Client: The target is a DUF551 domain-containing protein from Escherichia coli, though the stretch we have may be only one domain of it. Target sequence: MRNYPVIPDGWISCSERMPAQDDWILIYSKHGEYMAGLVQEEYVELSDGTLSWLGNALFWMPLPEPPQEAK
The binder is an 80-residue minibinder built from helices. Starting sequence: SAEAEVERIISRFSPVDARYLRKIFRVARKLARQGNYEALRAIQRMARKMDDEELGRAILRIIIIALREAHEREEAAASQ

The predicted pose of the binder on its target:
């Protein structure tokens, strides 16, 4: 029997659909942690440069892309 | 109103930054209404580490506004 957290409205199961490359997302991991970052290959890159493996993600939702300055 | 407060914060930013902050507000409102405070904390951590200090600070203020709005909605619903 699964002890799943309730899927919040607007979140997507990784078993149903994985996020795309270069998407900014929030993830909820099997370790009970929420993280925000950028999808790069099989990882989410956090703001501090830390990489978190997408294989640990249970659910995700899109975040707005931060603006990029040309300067 | 929450929308009015957010627009005052946004009015100090470029059109590109303002558009981003409005999108952040929409996400923050949804999470606050759902009571998903852990997801909001993840956004706060992101905002604190942004190179653009003023933009990060605006995100933090917007999250506070979204939480206040959700609390007020909850109180109004409880009064009916």
């Amino acid at each position: 029997m699964r002890n799943y957290p309730v899927i919040p409205d607007g979140w997507i199961s990784c078993s149903e659909r994985m996020p795309a490359q270069d998407d900014w997302i929030l993830i909820y991991s099997k370790h009970g942690e929420y993280m925000a970052g950028l999808v790069q290959e099989e990882y989410v890159e956090l703001s501090d440069g830390t990489l978190s493996w997408l294989g640990n993600a249970l659910f995700w939702m899109p975040l707005p892309e931060p603006p990029q300055e040309a300067k | 109103s929450a929308e009015a407060e957010v627009e005052r914060i946004i009015s100090r930013f470029s059109p590109v930054d303002a558009r981003y902050l409005r999108k952040i507000f929409r996400v923050a409102r949804k999470l606050a209404r759902q009571g998903n405070y852990e997801a909001l904390r993840a956004i706060q951590r992101m905002a604190r580490k942004m190179d653009d200090e003023e933009l990060g600070r605006a995100i933090l203020r917007i999250i506070i506004i979204a939480l206040r709005e959700a609390h007020e909605r909850e109180e109004a619903a409880a009064s009916q």
Where on the target does it sit?

Consultant: Across three neighbouring patches. The binder's helix 2 lies along a proline-rich loop of the target, P64 to P67, and reaches the target's W11 and the backbone of its D9. The binder's helix 3 covers a target strand, Y34 to A36, with L26, L63 and S47 close by. Helix 4 adds L55, against the target's P67. All of this, poses and binding outcomes alike, comes from structure prediction; nothing here has been measured.

Client: Start with K23→V and A39→F. In the parent sequence, K23 on helix 2 packs on the target's P64, and A39 on helix 3 packs on the target's Y34. Do these mutations favour binding or disfavour it?

Consultant: They disfavour it, by a large predicted margin, so the parent sequence stays. The model can no longer place the binder with confidence, so there are no new contacts to read. A likely reason is size: phenylalanine is far bulkier than the alanine that sat against Y34. The pair was changed together, though, so the blame can't be assigned.

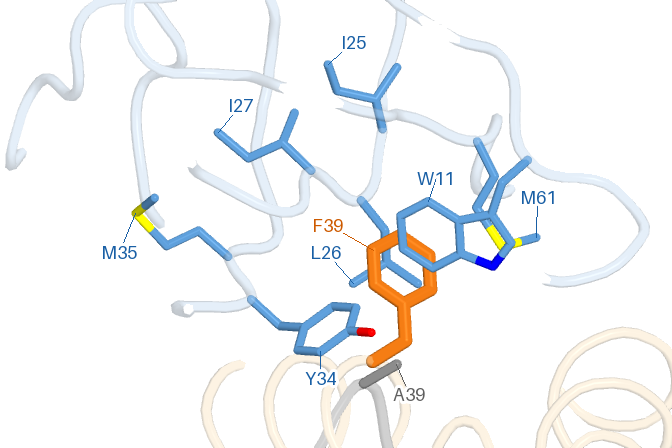
Close-up of the A39→F mutation, with the old side chain in gray, the new one in orange and the target's residues, including L26, Y34 and M35, in blue. In every panel, a dashed line is a polar contact in that particular model; the text goes by what most predictions agree on, which may be fewer bonds.

Client: Next, A18→R, Y20→F and I43→L. A18 has no steady contact with the target. Y20, on helix 2, packs along the target's P64, E65, P66 and P67, and I43, on helix 3, packs on the target's L26 and L63. Do they confer improved recognition of the target?

Consultant: No, predicted recognition worsens greatly, and the parent sequence is unchanged. The pose becomes uncertain. Y20→F keeps the aromatic ring and loses only the hydroxyl, while I43→L keeps a greasy side chain of the same size. The contacts don't explain so large a drop.

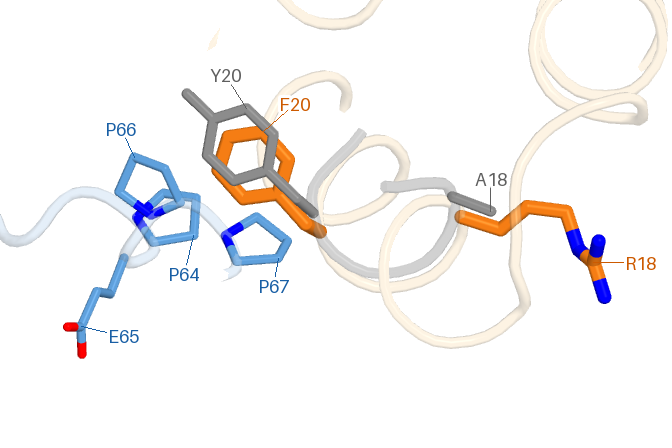
Close-up of the Y20→F and A18→R mutations beside the target's P64, E65, P66 and P67.

Client: Now I24→M and K49→H. I24 packs on the target's P64 from helix 2, and K49 packs on the target's S47 from the end of helix 3. Do these damage binding to the target?

Consultant: They don't; binding improves by a large margin in the predictions, and both mutations enter the parent sequence. M24 still packs on the target's P64 and H49 still packs on its S47. With the same partners touched before and after, the contacts don't show where the gain comes from, or which mutation supplies it.

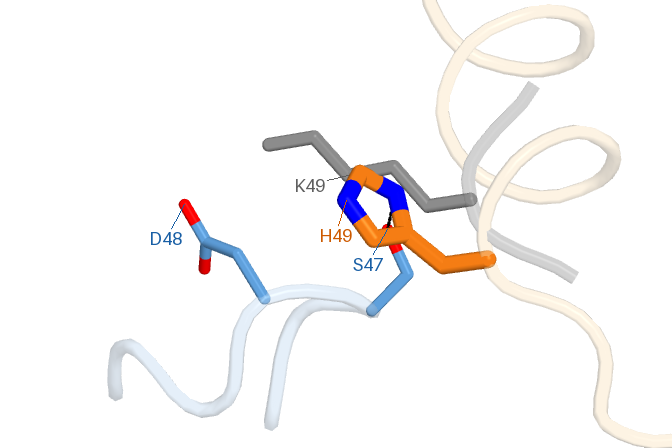
Close-up of the K49→H mutation near the target's S47 and D48.

Client: From that new parent, take D17→L, Y20→R, M24→Y and R45→F. D17 only grazes the target's P67, Y20 lies along the P64 to P67 loop, M24 packs on P64, and R45's side chain hydrogen-bonds to the backbone of the target's Y34. Would the binder bind better or worse?

Consultant: Much worse, the model expects, and the parent sequence stands. No reliable pose survives. One plausible contributor is R45→F, since phenylalanine's side chain cannot form the hydrogen bond that arginine made. Y20 and M24 changed at the same time, so that is only part of a possible account.

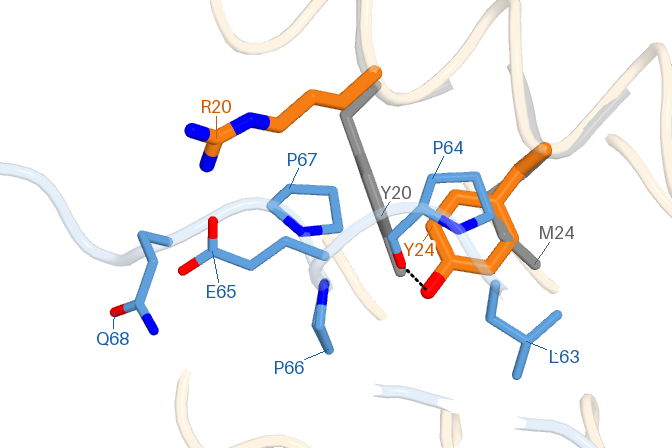
Close-up of the Y20→R and M24→Y mutations by the target's L63, P64, E65, P66 and P67.

Client: What about Y20→E, N36→M and D51→H? Y20 again covers the target's proline loop. N36, in the loop between helices 2 and 3, packs on and hydrogen-bonds to the target's Y34. D51 has no steady contact. If adopted, would these be worth keeping for binding purposes?

Consultant: No, binding is predicted to decline sharply with them, so they are dropped. The model loses its grip on the pose. Y20→E probably hurts, because it swaps an aromatic ring for a negative charge beside the target's own E65. N36→M also removes a side chain able to hydrogen-bond, and the step can't separate the two.

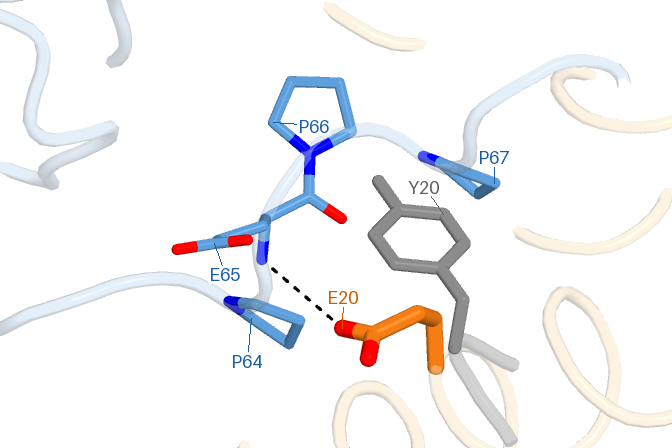
Close-up of the Y20→E mutation against the target's P64, E65, P66 and P67.

Client: Then A18→R with N36→S. A18 has no steady partner, and N36 has its packing and hydrogen bond with the target's Y34. Do they favour binding or disfavour it?

Consultant: Neither, it seems: predicted binding is about the same, and the parent sequence is kept. R18 finds no steady contact, and S36 loses the ones N36 had with the target's Y34. Serine is shorter, which may be why it falls short. The N36 contact therefore looks dispensable here, unless R18 offers some hidden compensation.

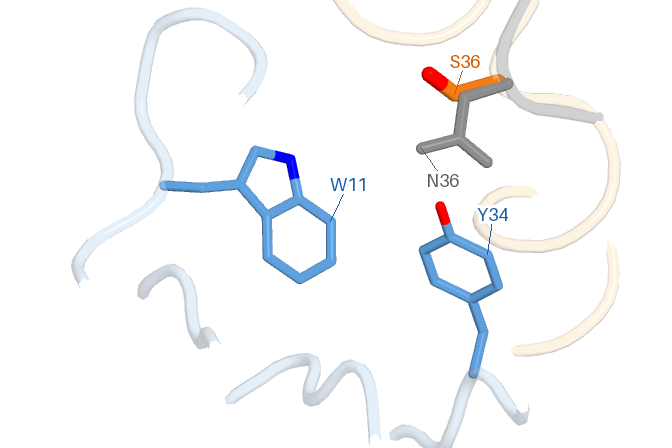
Close-up of the N36→S mutation near the target's W11 and Y34.

Client: Consider Y20→L and M24→V. Both old residues sit on helix 2, Y20 along the target's P64 to P67 and M24 on its P64. Do they confer improved recognition?

Consultant: No, predicted recognition is far worse, and the parent sequence remains. The binder has no dependable placement. Both replacements are still greasy, so hydrophobicity alone doesn't seem to be enough. Leucine lacks tyrosine's aromatic ring and valine is shorter than methionine, so lost reach over the prolines is a reasonable inference.

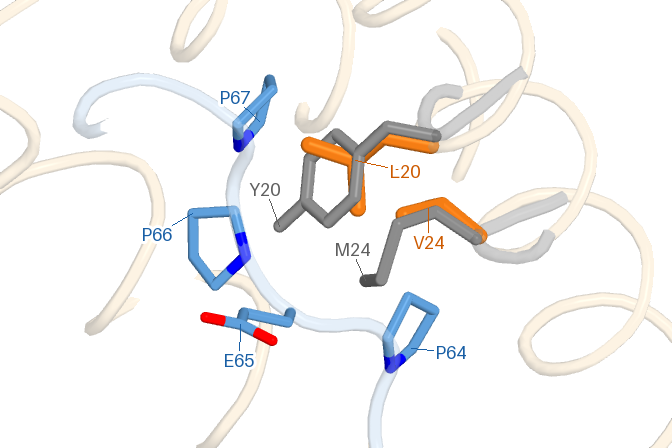
Close-up of the Y20→L and M24→V mutations, laid onto the earlier pose, by the target's P64, E65, P66 and P67.

Client: Now L31→W, D51→Y and L55→W. L31, on helix 2, lightly touches the target's W11, L26 and M61. D51 has no steady contact, and L55, on helix 4, packs on the target's P67. Do these damage binding?

Consultant: They do; binding suffers badly in the prediction, and none is carried forward. The pose is lost. Three large aromatic side chains arrive at once, two of them replacing leucines that already touch the target, so crowding is a fair guess. Which one matters most is unknown.

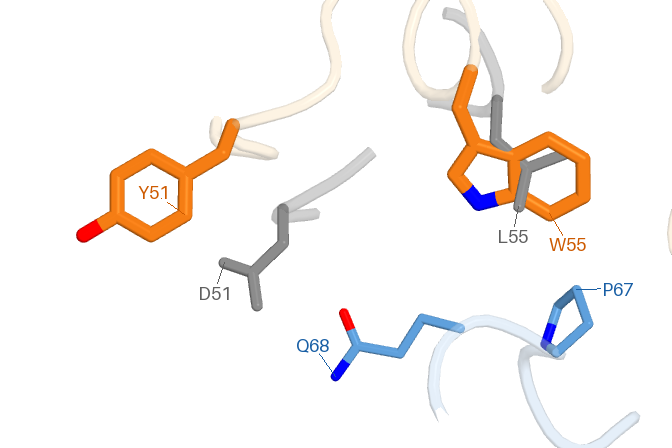
Close-up of the L55→W and D51→Y mutations, laid onto the earlier pose, near the target's P67 and Q68.

Client: Try K23→Y, E38→V and R45→K. K23 packs on the target's P64, E38 on helix 3 packs on its Y34, and R45's side chain hydrogen-bonds to the backbone of that same Y34. Better or worse?

Consultant: Worse, apparently, and by a wide predicted margin, so the parent sequence holds. No trustworthy pose comes back. R45→K keeps the positive charge, so charge alone may not be all that this position needs. The other two mutations came with it, however, and the contacts don't settle the cause.

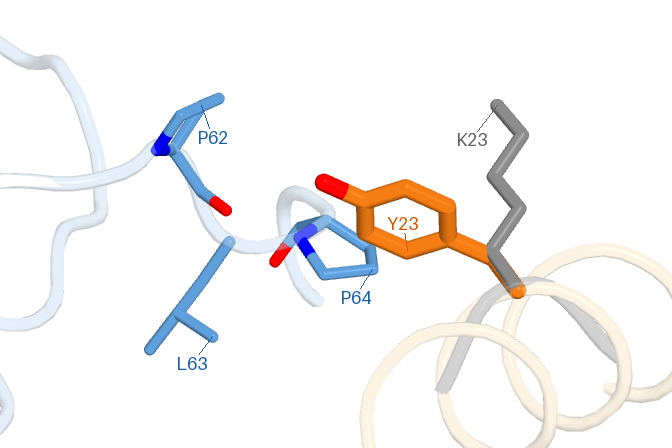
Close-up of the K23→Y mutation, laid onto the earlier pose, by the target's P62, L63 and P64.

Client: And K23→H with V27→F? K23 packs on the target's P64, and V27, one turn along helix 2, grazes the target's M61, L63 and P64. Would they be worth keeping?

Consultant: No, binding declines heavily with them in the model, and the parent sequence is untouched. The complex is not placed with confidence. V27 sits close to three target residues, so the much larger phenylalanine may not fit there. K23→H could contribute too.

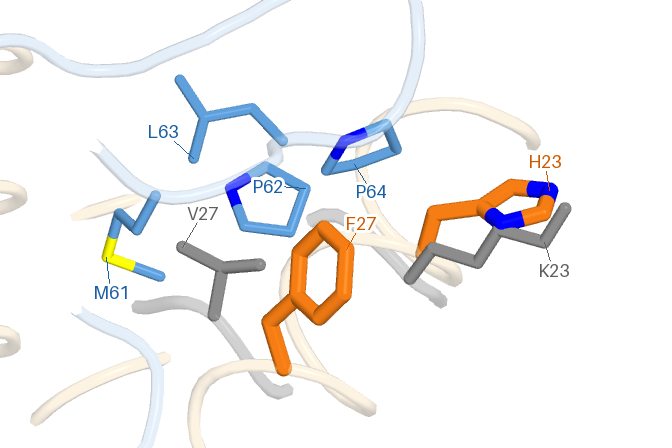
Close-up of the V27→F and K23→H mutations around the target's M61, P62, L63 and P64.

Client: Next, K30→Y, A42→K and D51→N. K30 brushes the target's D9 and G10 from helix 2. A42, on helix 3, packs on the target's Y34 and M35. D51 has no steady contact. Favourable or not?

Consultant: They disfavour binding strongly, according to the prediction, and are set aside. The pose is no longer dependable. A42→K is a likely culprit, since it puts a long, charged side chain where a small, nonpolar one packed against the strand. That remains an inference, with K30→Y changed alongside.

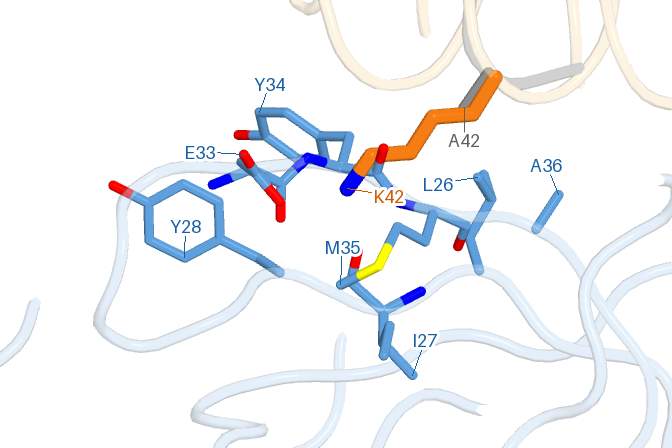
Close-up of the A42→K mutation, laid onto the earlier pose, near the target's L26, E33, Y34, M35 and A36.

Client: Take V16→S, K23→E and K30→L. V16 grazes the target's P67, K23 packs on its P64, and K30 brushes its D9 and G10. Do they confer improved recognition?

Consultant: Yes, predicted recognition improves, plainly though not hugely, and all three join the parent sequence. S16 still grazes the target's P67 and E23 still packs on its P64. L30 keeps its light touch on D9 and G10 and adds the target's M61. A greasy leucine beside a greasy methionine is a sensible partial explanation, but the three mutations are not separated.

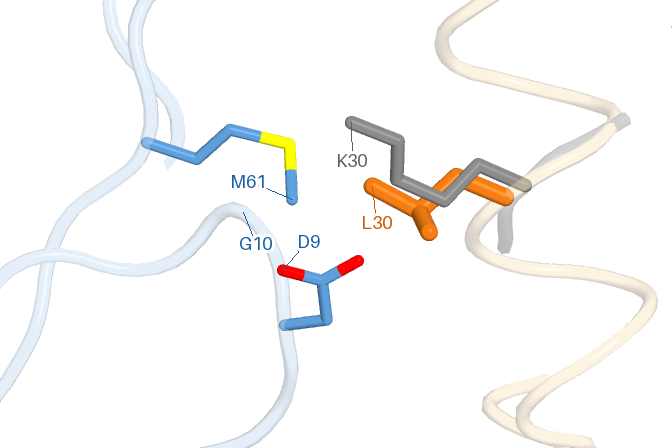
Close-up of the K30→L mutation near the target's D9, G10 and M61.

Client: With that parent, consider D17→V, Y20→L, E23→M and N36→I. D17 grazes the target's P67, Y20 covers the P64 to P67 loop, E23 packs on P64, and N36 packs on and hydrogen-bonds to the target's Y34. Do they damage binding?

Consultant: They do; the predicted loss is large, and the parent sequence stays put. The model finds no firm pose. All four mutations bring in greasy side chains, and Y20 again gives up its ring. Losing that aromatic surface over the prolines is a plausible factor, but not an isolated one.

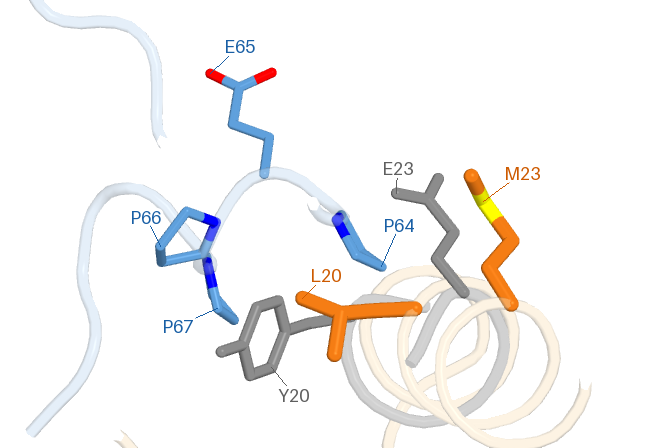
Close-up of the Y20→L and E23→M mutations beside the target's P64, E65, P66 and P67.

Client: Now D17→M, Y20→K, E38→D and I43→T. D17 and Y20 face the proline loop as before, E38 packs on the target's Y34, and I43 now packs on its L26 alone. Would the binder bind better or worse?

Consultant: Far worse, on the model's reckoning, and the parent sequence is retained. The placement is again unreliable. I43→T trades a greasy side chain for a smaller, more polar one facing the target's L26, and Y20→K replaces the ring with a flexible charged chain. Either could weaken the packing.

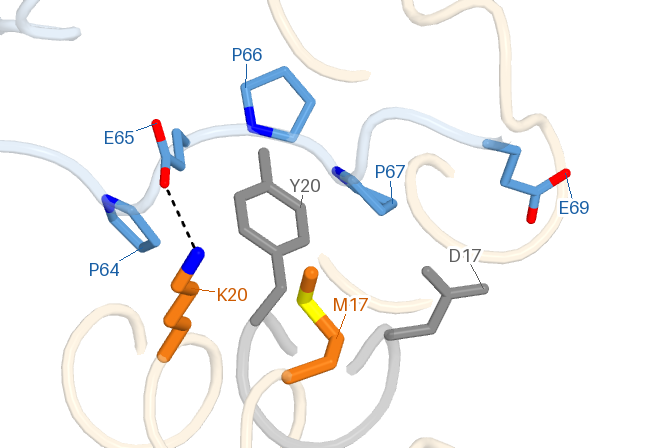
Close-up of the Y20→K and D17→M mutations by the target's P64, E65, P66, P67 and E69.

Client: What of E38→G and E72→R? E38 packs on the target's Y34, while E72, on helix 4, has no steady contact. Worth keeping?

Consultant: No, binding is predicted to decline with them, though less drastically than when the pose is lost. The parent sequence is kept. G38 only grazes the target's Y34, R72 still touches nothing steadily, and A39 picks up packing on the target's L26. Glycine has no side chain to pack with, which probably accounts for the weaker contact at 38.

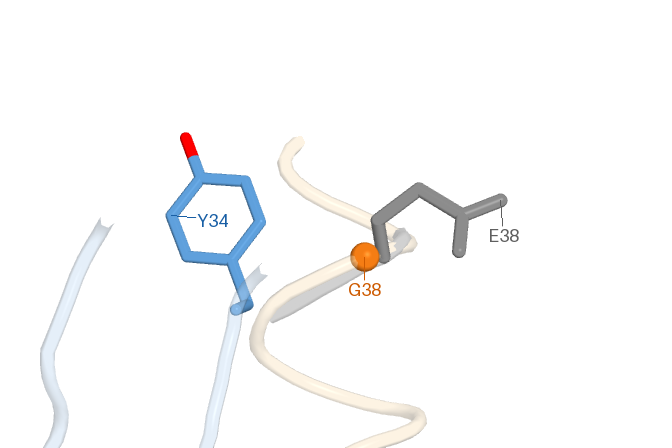
Close-up of the E38→G mutation at the target's Y34.

Client: Next, N36→E, I43→L, D52→S and I64→D. N36 packs on and hydrogen-bonds to the target's Y34, and I43 packs on its L26. D52, in the loop before helix 4, and I64, on helix 4, have no steady contacts. Do they favour binding?

Consultant: They favour it, a plain predicted improvement, and all four enter the parent sequence. E36 keeps the hydrogen bond to the target's Y34 but not the packing. L43 now packs on the target's L63 instead of L26, and L31 packs on its M61. S52's backbone, not its side chain, hydrogen-bonds to the target's E69. There are costs: M46 loses its packing on the target's W24, and D51 sits near E69 with the same charge. The new hydrogen bond may help, but no single mutation can take the credit.

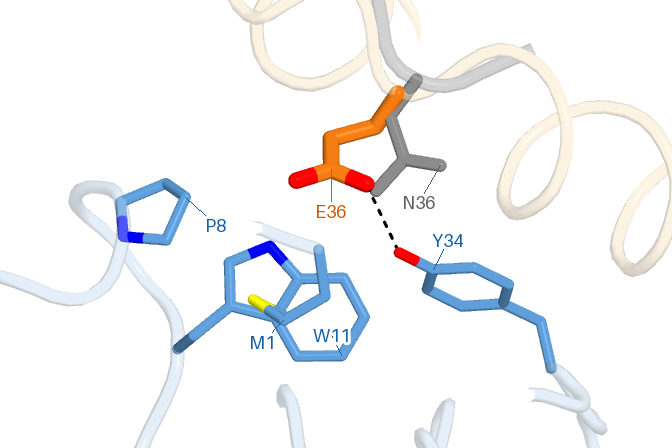
Close-up of the N36→E mutation among the target's M1, P8, W11 and Y34.

Client: From there, Q34→E, A39→S, H49→D and L55→P. Q34, at the end of helix 2, packs on the target's P8 and hydrogen-bonds to W11 and to the backbone of D9. A39 packs on the target's Y34, H49 on its S47 and D48, and L55 on its P67. Do these improve recognition?

Consultant: No, it worsens greatly in the prediction, and the parent sequence stands. Confidence in the pose disappears. Two of the mutations place a negative charge near a target aspartate, Q34→E by D9 and H49→D by D48, so repulsion is likely. Proline, which tends to disrupt helices, may also harm helix 4.

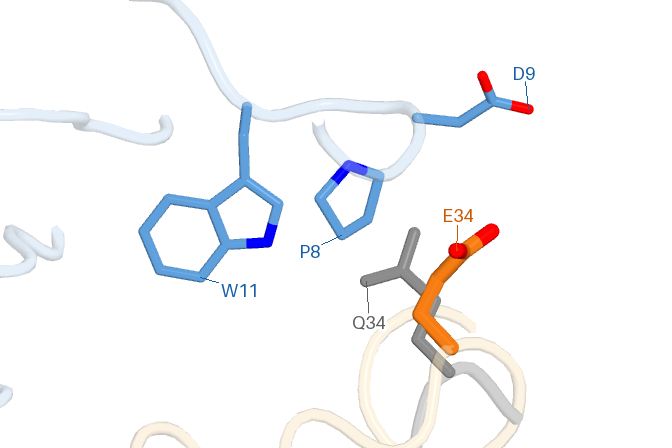
Close-up of the Q34→E mutation, laid onto the earlier pose, near the target's P8, D9 and W11.

Client: And Q34→W with L55→M? Q34 has those same contacts with the target's P8, D9 and W11, and L55 packs on its P67. Do they damage binding?

Consultant: They do; predicted binding is worse, though the pose survives, and the parent sequence is kept. W34 packs on the target's D9 but loses both hydrogen bonds and the packing on P8. M55 has no steady contact, and L31 lets go of the target's L26 and M61. There are gains: L43 packs on L26, while M46 packs on W24 and its backbone hydrogen-bonds to S47. They don't appear to make up for the losses, and tryptophan's inability to replace both of glutamine's hydrogen bonds is a likely part of the reason.

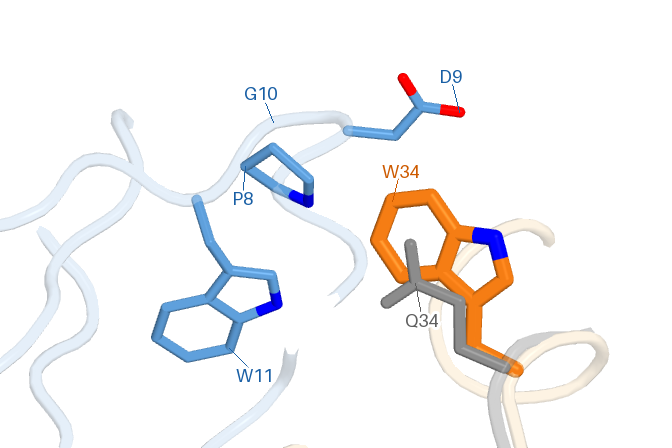
Close-up of the Q34→W mutation near the target's P8, D9, G10 and W11.

Client: Then S16→E, Q34→E, E36→N and A42→K. S16 grazes the target's P67, Q34 has its packing and hydrogen bonds, E36 hydrogen-bonds to the target's Y34, and A42 packs on Y34 and M35. Better or worse?

Consultant: Much worse, the model predicts, so the parent sequence is unchanged. No confident placement remains. E36→N merely restores the starting residue, so it is a less obvious suspect. An acid at 34 near the target's D9, or a charged lysine at 42 against the strand, fits better as an explanation, without proof of which.

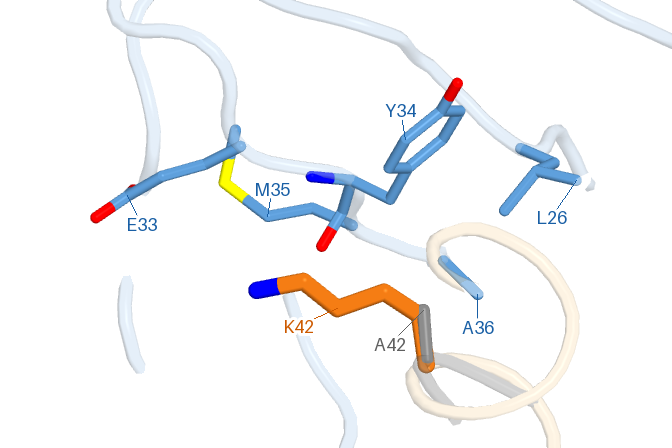
Close-up of the A42→K mutation, laid onto the earlier pose, by the target's L26, E33, Y34, M35 and A36.

Client: So which sequence comes out best overall?

Consultant: The parent sequence set by the step with N36→E, I43→L, D52→S and I64→D. It also carries I24→M, K49→H, V16→S, K23→E and K30→L, and its binding is predicted to be far better than the starting design's. Final sequence: SAEAEVERIISRFSPSDARYLREMFRVARLLARQGEYEALRALQRMARHMDSEELGRAILRIIDIALREAHEREEAAASQ

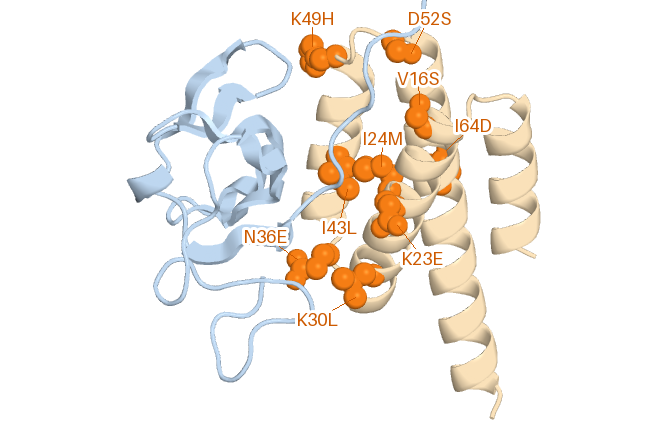
The whole final complex, with the target in pale blue, the binder in pale orange and the side chains that differ from the start as orange spheres.

Client: What does this target want from a binder?

Consultant: The predictions favour an aromatic residue over the target's P64 to P67 loop, specifically tyrosine at binder position 20. Every step that replaced it, with F, L, R, K or E, did far worse, though never with Y20 changed alone. Beside it, methionine at 24 is favoured, and position 23 accepts glutamate.

Against the target's strand, they favour small alanines at 39 and 42, glutamate at 38 and arginine at 45, whose side chain bonds to the backbone of the target's Y34. Greasy side chains suit 31 and 43, near the target's L26, M61 and L63, and leucine at 55 suits its P67. Glutamine at 34 looks valuable for its hydrogen bonds to the target's D9 backbone and W11. Position 36 is more forgiving: asparagine, serine and glutamate all appear in designs predicted to hold up.

What to avoid, on the same evidence, is bulk at 27, 31 or 39, lysine at 42, an acid at 34, and proline or tryptophan at 55. Most of these were tested in company, so treat them as strong suspicions. Changing one position at a time would show which of them truly matter.